Side-chain changes in a minibinder against an archaeal RCK domain protein

A phenylalanine lay at the heart of this site, in a helical, mostly hydrophobic patch bordered by charged residues. It belonged to the target, an RCK C-terminal domain-containing protein from Candidatus Bathyarchaeota archaeon.

Target sequence: MNNREFKMEELLKEIKENFVELIEKAELSIDLAYSAIIFNNVEIGEDVLEVFESVNELYWKLQKHILLLAKHLVKPEKLAPALVAIHNLREISKSSLLLSDLVLRGLPMHEVLSSIFTSSNETFVKVQVTSTSKLVGKTIKECKIQDNTGMRIICIKRGQAWIYGPTGDTKIEAGDILFAKGPIEGEEALKQLV

Starting minibinder, 83 residues: RKLLRKINILIIMLIEIYAYEPDYTPEEIAEVFRIRDEVFAMHNEAMANPPNPEEEAKDLAYLDKLEARLKKIVAEVERRLAQ

Modelled complex:
Amino acid sequence: MNNREFKMEELLKEIKENFVELIEKAELSIDLAYSAIIFNNVEIGEDVLEVFESVNELYWKLQKHILLLAKHLVKPEKLAPALVAIHNLREISKSSLLLSDLVLRGLPMHEVLSSIFTSSNETFVKVQVTSTSKLVGKTIKECKIQDNTGMRIICIKRGQAWIYGPTGDTKIEAGDILFAKGPIEGEEALKQLV
Amino acid sequence: RKLLRKINILIIMLIEIYAYEPDYTPEEIAEVFRIRDEVFAMHNEAMANPPNPEEEAKDLAYLDKLEARLKKIVAEVERRLAQ
């Protein structure tokens, strides 16, 4: 019975893909937590919790796969740095969640910090693409989002999936949630385009 | 943040090298271990004491050198296997 042969190439592919995704979600956690605090945005603070839940799932899966890889190495201790690295990525996301919790609790101190930082010319915006939007079916490049708004799309949430670092060739679909960063003036312009 | 991303990408490269260790000479593996130790030390330092922009630029340049050394080793192994 040979239906459960070990396949190093498939395991390595899953480890690499999930590790990269963990890196991206840890970075997203930082961006969302920072934005939630600076702009006093409870909705974005709640998104940090969702991202952390995904980070935790990836962490568990990676830990399991790295331990499985270790069974096939002569010196499995070589993988200890990788286990430390994924743990630290999880801790970064957890720390980001704990910081964003300040916004969720409505602490007076974050209002003062938000006021100080809103004097900058940058903002972070979350906007949903409706089914009637003229962006549906077009790529980011075709929509000329940065040219028309000055805003850069950082990620797209599509249903339960997160599209990290979308390119100009990434097509926008109905129901997409666009996360963008750019000049304060660009927030309204982006909302008008959607 | 660039620094930690680069460090984690190098850790992924090291995992792949370890998986195919028998294709490497003992001298190549010894060099990989030296690079691993440096990458891990830089990872721990960055986690404990996040660098300022000047320190980050120096650290990134050094990590580029470590990456180039790893890629040279990988390329030599791939050249030998393609014979």
């Amino acid at each position: 019975m040979n239906n459960r042969e070990f396949k190093m190439e498939e395991l390595l592919k899953e480890i690499k893909e999930n590790f990269v995704e963990l890196i991206e979600k840890a970075e997203l956690s930082i961006d969302l937590a920072y934005s939630a605090i600076i702009f006093n945005n409870v909705e974005i603070g709640e998104d940090v919790l969702e991202v952390f839940e995904s980070v935790n799932e990836l962490y568990w899966k990676l830990q399991k796969h790295i331990l499985l890889l270790a069974k096939h190495l002569v010196k499995p201790e070589k993988l200890a740095p990788a286990l430390v690295a994924i743990h630290n990525l999880r801790e970064i996301s957890k720390s980001s969640l704990l910081l964003s919790d300040l916004v969720l609790r409505g602490l007076p101190m974050h209002e003062v910090l938000s006021s100080i930082f809103t004097s900058s010319n940058e903002t972070f915006v979350k906007v949903q693409v409706t089914s009637t939007s003229k962006l549906v079916g077009k790529t980011i490049k075709e929509c000329k989002i940065q040219d028309n708004t000055g805003m850069r799309i950082i990620c797209i949430k599509r249903g339960q999936a997160w599209i990290y670092g979308p390119t100009g060739d990434t097509k926008i679909e109905a129901g997409d949630i666009l996360f963008a960063k750019g000049p304060i003036e660009g927030e309204e312009a982006l909302k008008q385009l959607v | 943040r660039k620094l930690l991303r680069k460090i984690n990408i190098l850790i992924i490269m090291l995992i792949e090298i370890y998986a195919y260790e028998p294709d490497y000479t003992p001298e190549e593996i010894a060099e990989v271990f030296r690079i691993r130790d440096e990458v891990f030390a830089m990872h721990n330092e960055a986690m404990a004491n996040p660098p300022n922009p000047e320190e980050e630029a120096k650290d990134l340049a050094y990590l580029d050198k470590l990456e180039a050394r790893l890629k040279k080793i990988v390329a030599e192994v791939e050249r030998r296997l393609a014979q």

All structures and mutation effects here came from computational prediction, and none was measured.

In the starting model, binder helix 1 lay across that phenylalanine, Phe19, and formed salt bridges to target Lys16, Glu27 and Lys78. Binder helix 2 covered the target from Lys78 to Ile92. Mutations always refer to the binder. Each variant was built on and compared with the baseline, meaning the best design so far.

1. Leu4Met/Glu21Phe, both in helix 1, was predicted to be strongly deleterious. Binder Leu4 had only grazed target Ile92, whereas Glu21 had formed a salt bridge with target Lys78, which phenylalanine cannot do. That loss was a plausible cause, but the mutations came together and no reliable complex was modelled.

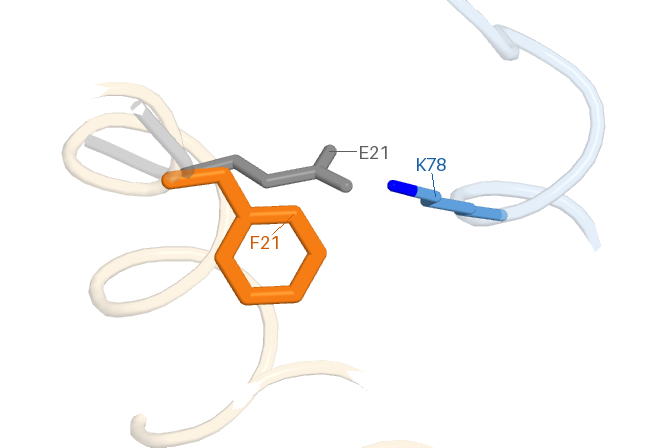
Glu21Phe overlaid on the baseline pose near target Lys78, with the old side chain gray, the new one orange and target residues blue. Dashes in these pictures mark polar contacts in a single prediction; the description keeps to bonds found in a majority of the models.

2. Glu16Met/Ile29Met came out as deleterious in the prediction. Binder Glu16, in helix 1, had paired with target Lys16, while Ile29 in helix 2 had no consistent target partner. The variant's placement was uncertain, but an uncharged methionine could not have kept the salt bridge.

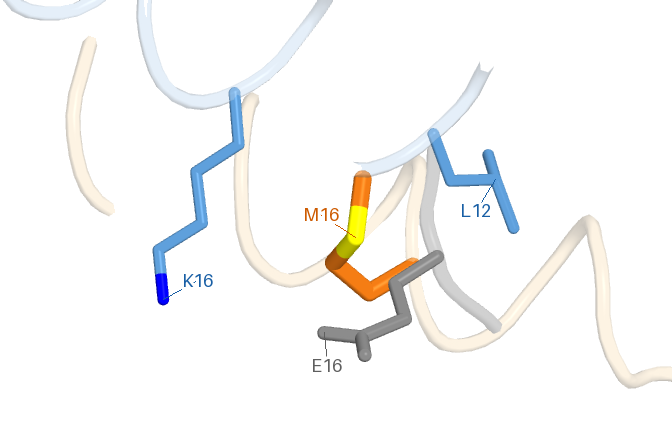
Glu16Met beside target Leu12 and Lys16.

3. For Arg1Pro/Arg5Met/Ile15Met, the predicted effect was deleterious. The binder's N-terminal Arg1 had bridged to target Asp31, and Arg5 in helix 1 to target Glu27. Further along, binder Ile15 had nestled against target Phe19, Leu79 and Ala82. With charges removed, a central side chain reshaped and no dependable pose, the blame could not be assigned.

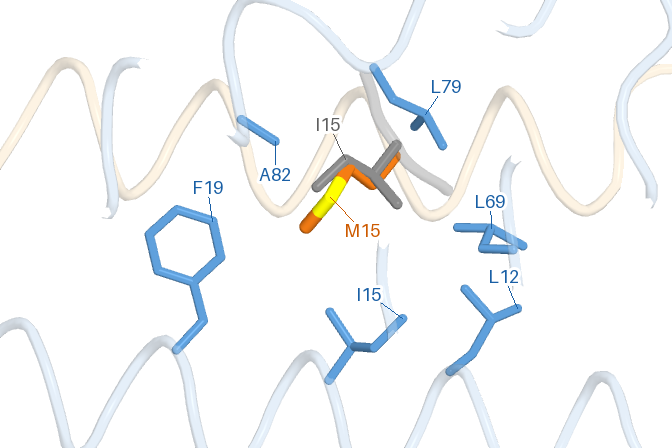
Binder Ile15Met among target Ile15, Phe19, Leu79 and Ala82.

4. Ile12Trp/Phe33Trp, which put a tryptophan in each contacting helix, was predicted to be highly deleterious. Binder Ile12 had rested on target Lys16 and Phe19, and Phe33 on target Lys78. The larger rings may not have fitted, although the model gave no trustworthy arrangement in which to check.

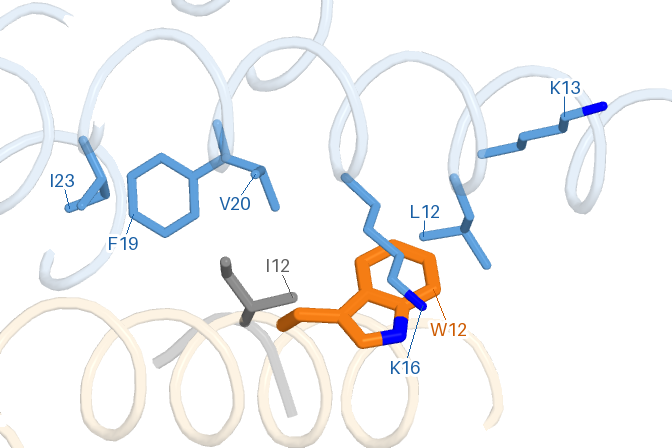
Ile12Trp with target Lys16, Phe19 and their neighbours.

5. A strongly deleterious effect was predicted for Asn8Thr/Glu21Lys. Binder Asn8, in helix 1, had sat against target Phe19 and Ile23, and threonine added a branch near the backbone there. Lysine at 21 reversed the charge facing target Lys78. Either could have contributed, and the new contacts were unresolved.

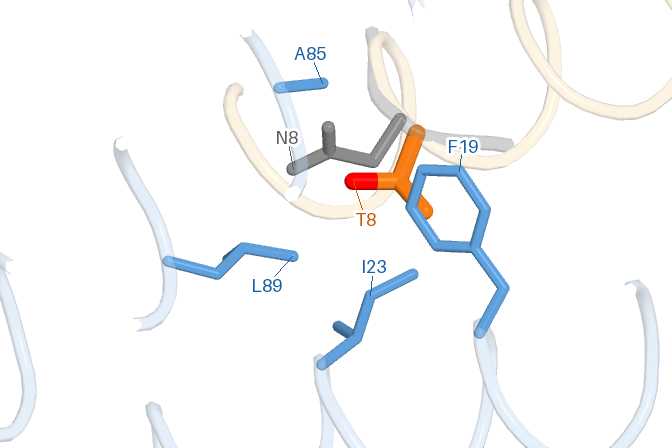
Asn8Thr overlaid on the baseline pose near target Phe19, Ile23, Ala85 and Leu89.

6. Arg1Tyr/Glu21Gln/His43Ser was also predicted to be severely deleterious. It removed the charges that had paired with target Asp31 and Lys78, and shortened a helix 2 residue that had brushed target Val84, Ala85 and Asn88. Glutamine preserved the size of binder Glu21, but the other mutations and an uncertain pose prevented a clean reading.

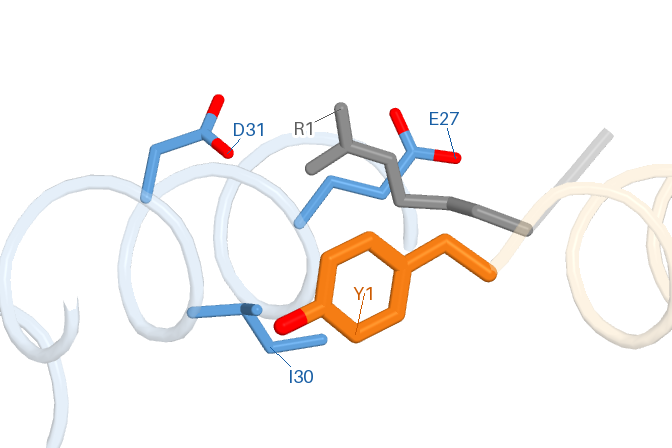
Arg1Tyr near target Glu27, Ile30 and Asp31.

7. On its own, Glu21Asn was predicted to be strongly deleterious. A shorter, neutral amide replaced the carboxylate that had reached target Lys78, and the binder no longer docked convincingly. This isolated position 21 and suggested that the salt bridge mattered, consistent with the variants carrying phenylalanine, lysine or glutamine there.

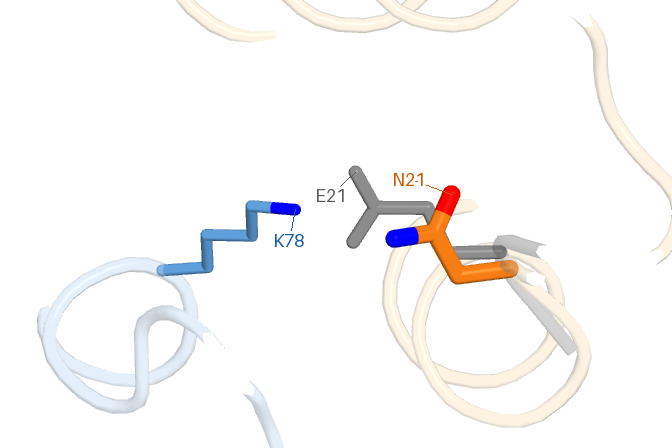
Glu21Asn overlaid on the baseline pose beside target Lys78.

8. Asn8Ile had a deleterious predicted effect. A hydrophobic residue might have seemed a natural partner for target Phe19 and Ile23, yet no reliable pose emerged. Isoleucine, like threonine, branches at the beta carbon, so it perhaps fitted poorly into the space that asparagine had occupied.

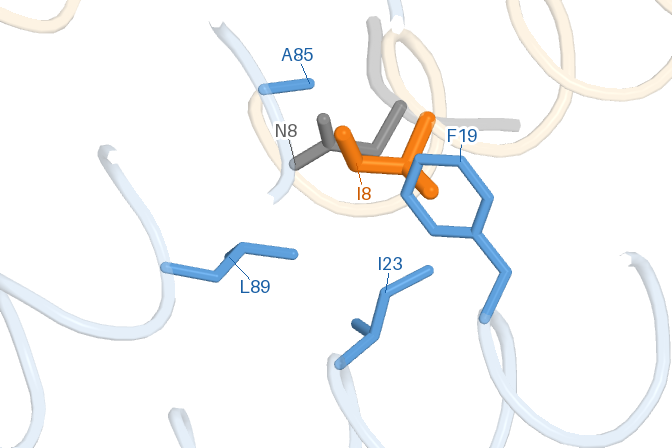
Asn8Ile facing target Phe19, Ile23, Ala85 and Leu89.

9. The combination Asn8Ile/Leu14Phe/Met47Ala was likewise predicted to be deleterious. Binder Leu14 in helix 1 had made no lasting contact, while Met47 in helix 2 had reached target Asn88 and Ile92, a long way for alanine. The added mutations did not rescue Asn8Ile, and the poorly defined complex left their own effects unclear.

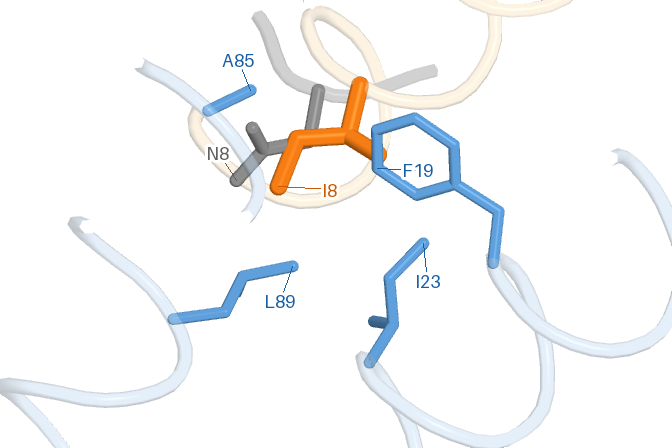
Asn8Ile from the combined variant, with target Phe19, Ile23, Ala85 and Leu89.

10. Ala19Leu, late in helix 1, was predicted to be strongly deleterious. The binder's alanine had tucked its methyl group against target Met8 and Leu12. Leucine matched their hydrophobic character but probably needed more room than was available; the variant could not be placed with confidence.

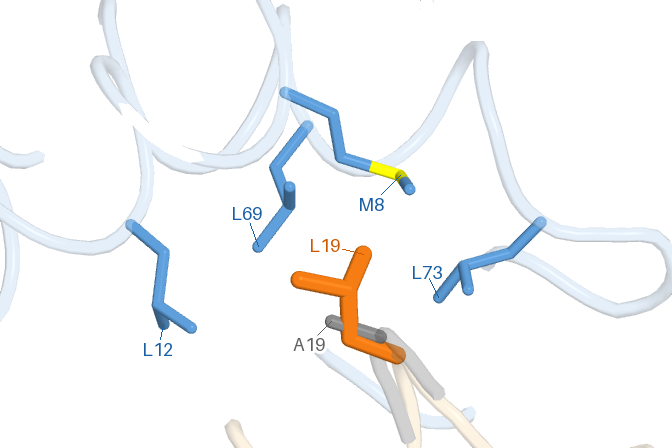
Ala19Leu among target Met8, Leu12, Leu69 and Leu73.

11. With Leu4Arg/Ala19Phe/Phe40Tyr, the prediction was again highly deleterious. The binder gained a charge near target Ile92, a bulky ring at position 19, and a hydroxyl on the helix 2 ring that had covered target Pro81 and Val84. Crowding at 19 would agree with Ala19Leu, but there was no credible pose to confirm it.

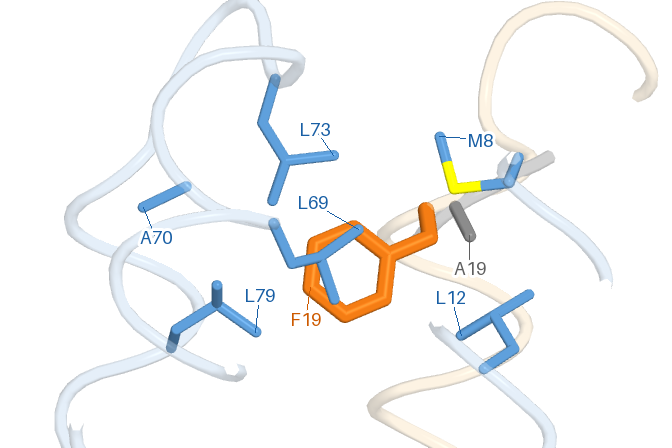
Ala19Phe overlaid on the baseline pose near target Met8, Leu12, Leu69 and Leu73.

12. Ile9Leu/Ile11Phe, both in helix 1, was predicted to be beneficial. Binder Ile11 had touched target Phe19 and Ala82; the phenylalanine kept Phe19 and exchanged Ala82 for Pro81 and Ala85. Binder position 9 stayed peripheral, now skimming target Val20 as well as Ile23. The ring plausibly filled the hydrophobic surface better, though neither mutation was tested alone. Both entered the baseline.

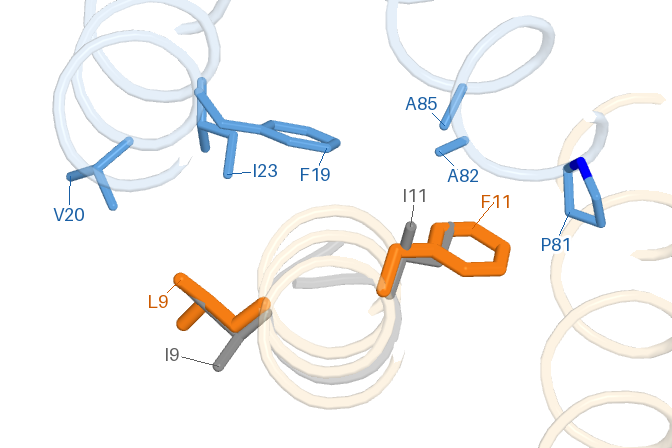
Ile11Phe and Ile9Leu with target Phe19, Val20, Ile23, Pro81 and Ala85.

13. Ala19Ile was predicted to be strongly deleterious. The isoleucine retained target Met8 and Leu12 and added Leu69, while target Leu12 lost its contact with binder Tyr20 and met binder Glu16 instead. That rearrangement suggested that the extra bulk had nudged the helix, so an added contact need not mean a better fit.

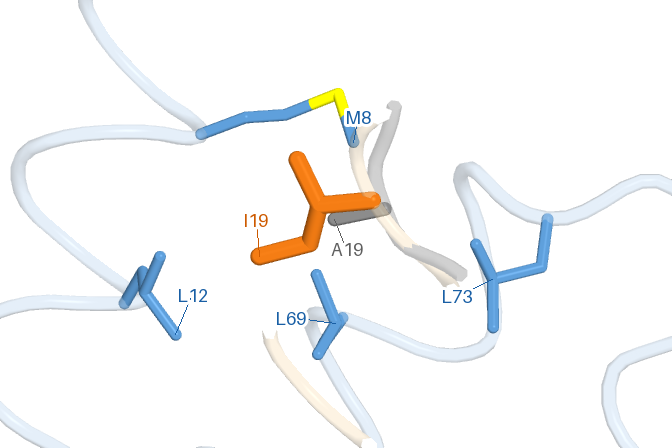
Ala19Ile beside target Met8, Leu12, Leu69 and Leu73.

14. A severely deleterious result was predicted for Phe11Tyr/Ile12Asn/Phe40Gln. Between them, the original binder residues had covered target Lys16, Phe19, Pro81, Val84 and Ala85. Each replacement brought a polar group to this largely nonpolar surface, where burial would probably be costly. No firm pose was available to distinguish their roles.

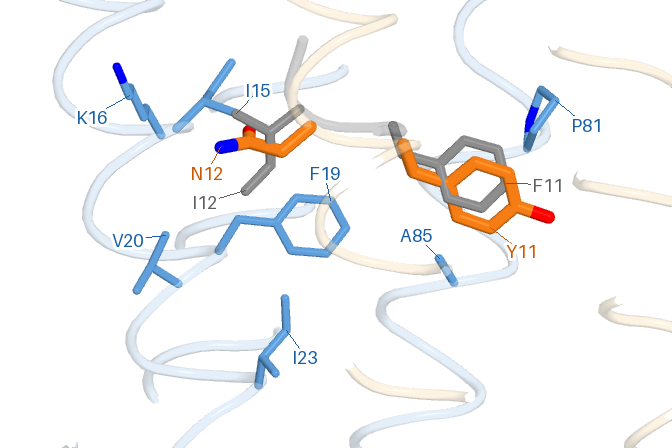
Ile12Asn and Phe11Tyr near target Lys16, Phe19, Pro81 and Ala85.

15. Arg1Met was predicted to be strongly beneficial. The binder's arginine had leaned on target Glu27 and bridged to Asp31, but in the current baseline it also lay near the positive target Lys181. Methionine kept the Glu27 contact and added target Ile30. Hydrophobic packing and relief from repulsion apparently outweighed the lost salt bridge, and Met1 was carried forward.

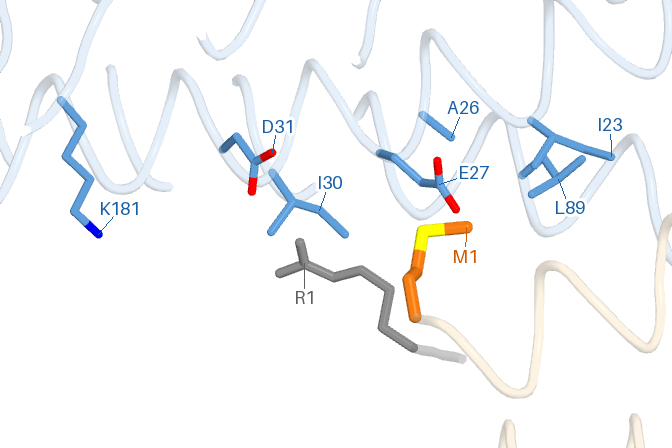
Arg1Met with target Glu27, Ile30, Asp31 and Lys181.

16. For Phe11Val, the prediction was strongly deleterious. Valine touched target Phe19 and Ala82, as the original isoleucine had, and gave up Pro81 and Ala85. This single mutation supported the idea that binder position 11 benefited from the reach of a large nonpolar ring.

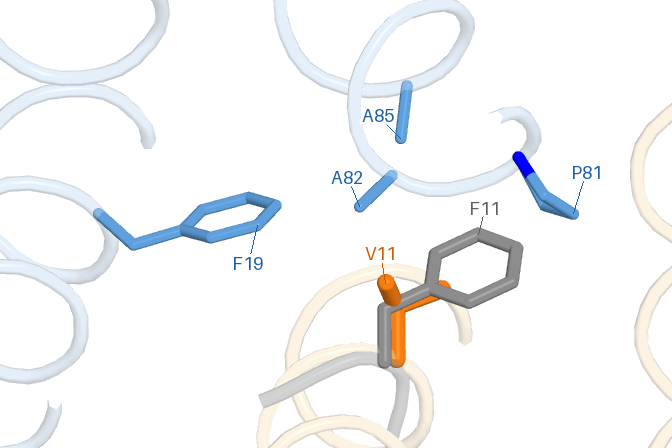
Phe11Val against target Phe19, Pro81, Ala82 and Ala85.

17. Tyr18Ile/Tyr20Val/Phe33Asp was predicted to be beneficial. Near the end of binder helix 1, Ile18 kept target Lys78 and added Leu73, while Val20 lost the tyrosine's contacts with target Met8 and Leu12. In helix 2, Asp33 replaced packing against Lys78 with a salt bridge. Binder Arg36 also settled against that lysine despite their like charges, and binder Glu16 regained its bridge to target Lys16. The added acid may have helped, but no mutation was isolated, and all three joined the baseline.

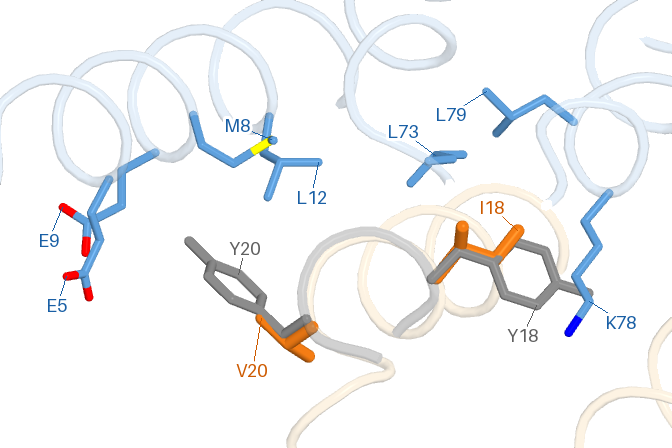
Tyr18Ile and Tyr20Val near target Met8, Leu12, Leu73 and Lys78.

18. Asn8Glu/Ile12Met/Asn44Arg had a strongly deleterious predicted effect. Binder Glu8 kept the baseline's contacts with target Phe19, Ile23 and Leu89, placing a charge among hydrophobic residues. Binder Met12 kept target Lys16 but traded Phe19 for target Ile15, and the binder's own Ile15 lost touch with both target Ile15 and Phe19. In helix 2, Arg44 gave up a faint contact with target Val84. Charge burial and looser packing around Phe19 were both plausible causes, and the baseline stood.

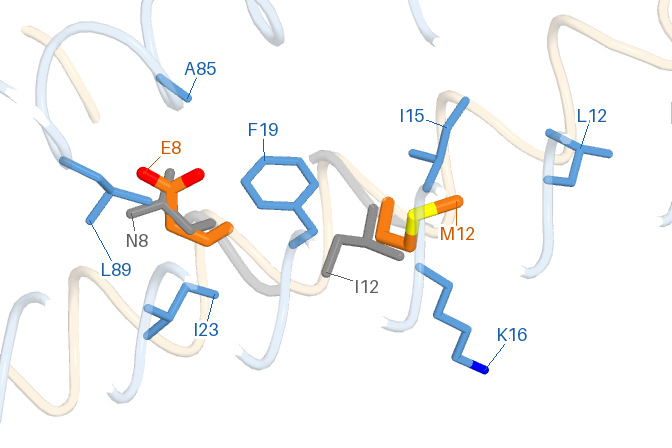
Asn8Glu and Ile12Met with target Ile15, Lys16, Phe19, Ile23 and Leu89.

The best design overall was variant 17, carrying Arg1Met/Ile9Leu/Ile11Phe/Tyr18Ile/Tyr20Val/Phe33Asp. It ranked far above the start, and its interface was modelled with confidence.

Final sequence: MKLLRKINLLFIMLIEIIAVEPDYTPEEIAEVDRIRDEVFAMHNEAMANPPNPEEEAKDLAYLDKLEARLKKIVAEVERRLAQ

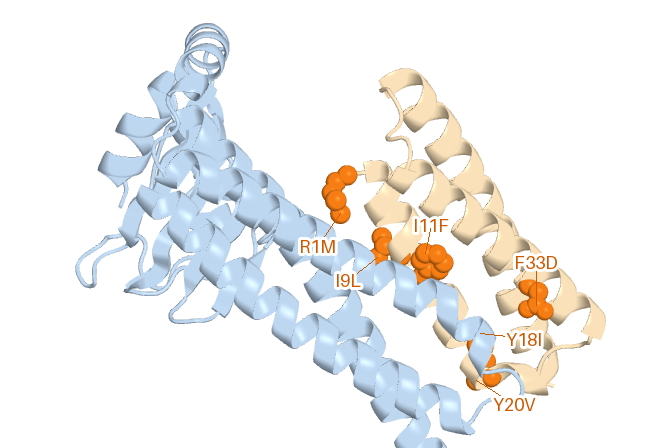
The whole final complex, with the target pale blue, the binder pale orange and side chains that differ from the start as orange spheres.

Taken together, the predictions favored a close hydrophobic fit around target Phe19, supplied by binder Phe11, Ile12 and Ile15, with Phe40 covering target Pro81 and Val84. Among these, only Phe11 was tested by a single mutation. At the edges, they favored methionine at binder position 1, next to target Ile30, and glutamate at 21, facing target Lys78. The best design also surrounded that lysine with binder Ile18 and Asp33, and kept binder Arg5 and Glu16 paired with target Glu27 and Lys16, although the evidence for those positions came from combined mutations.

The changes to avoid were removing the acid at binder position 21, enlarging Ala19, shrinking Phe11 and, less certainly, adding polar or charged groups to the central patch. More hydrophobic bulk was no general remedy: the predictions preferred a compact asparagine at binder position 8 and a small alanine at 19, even though both faced hydrophobic target residues.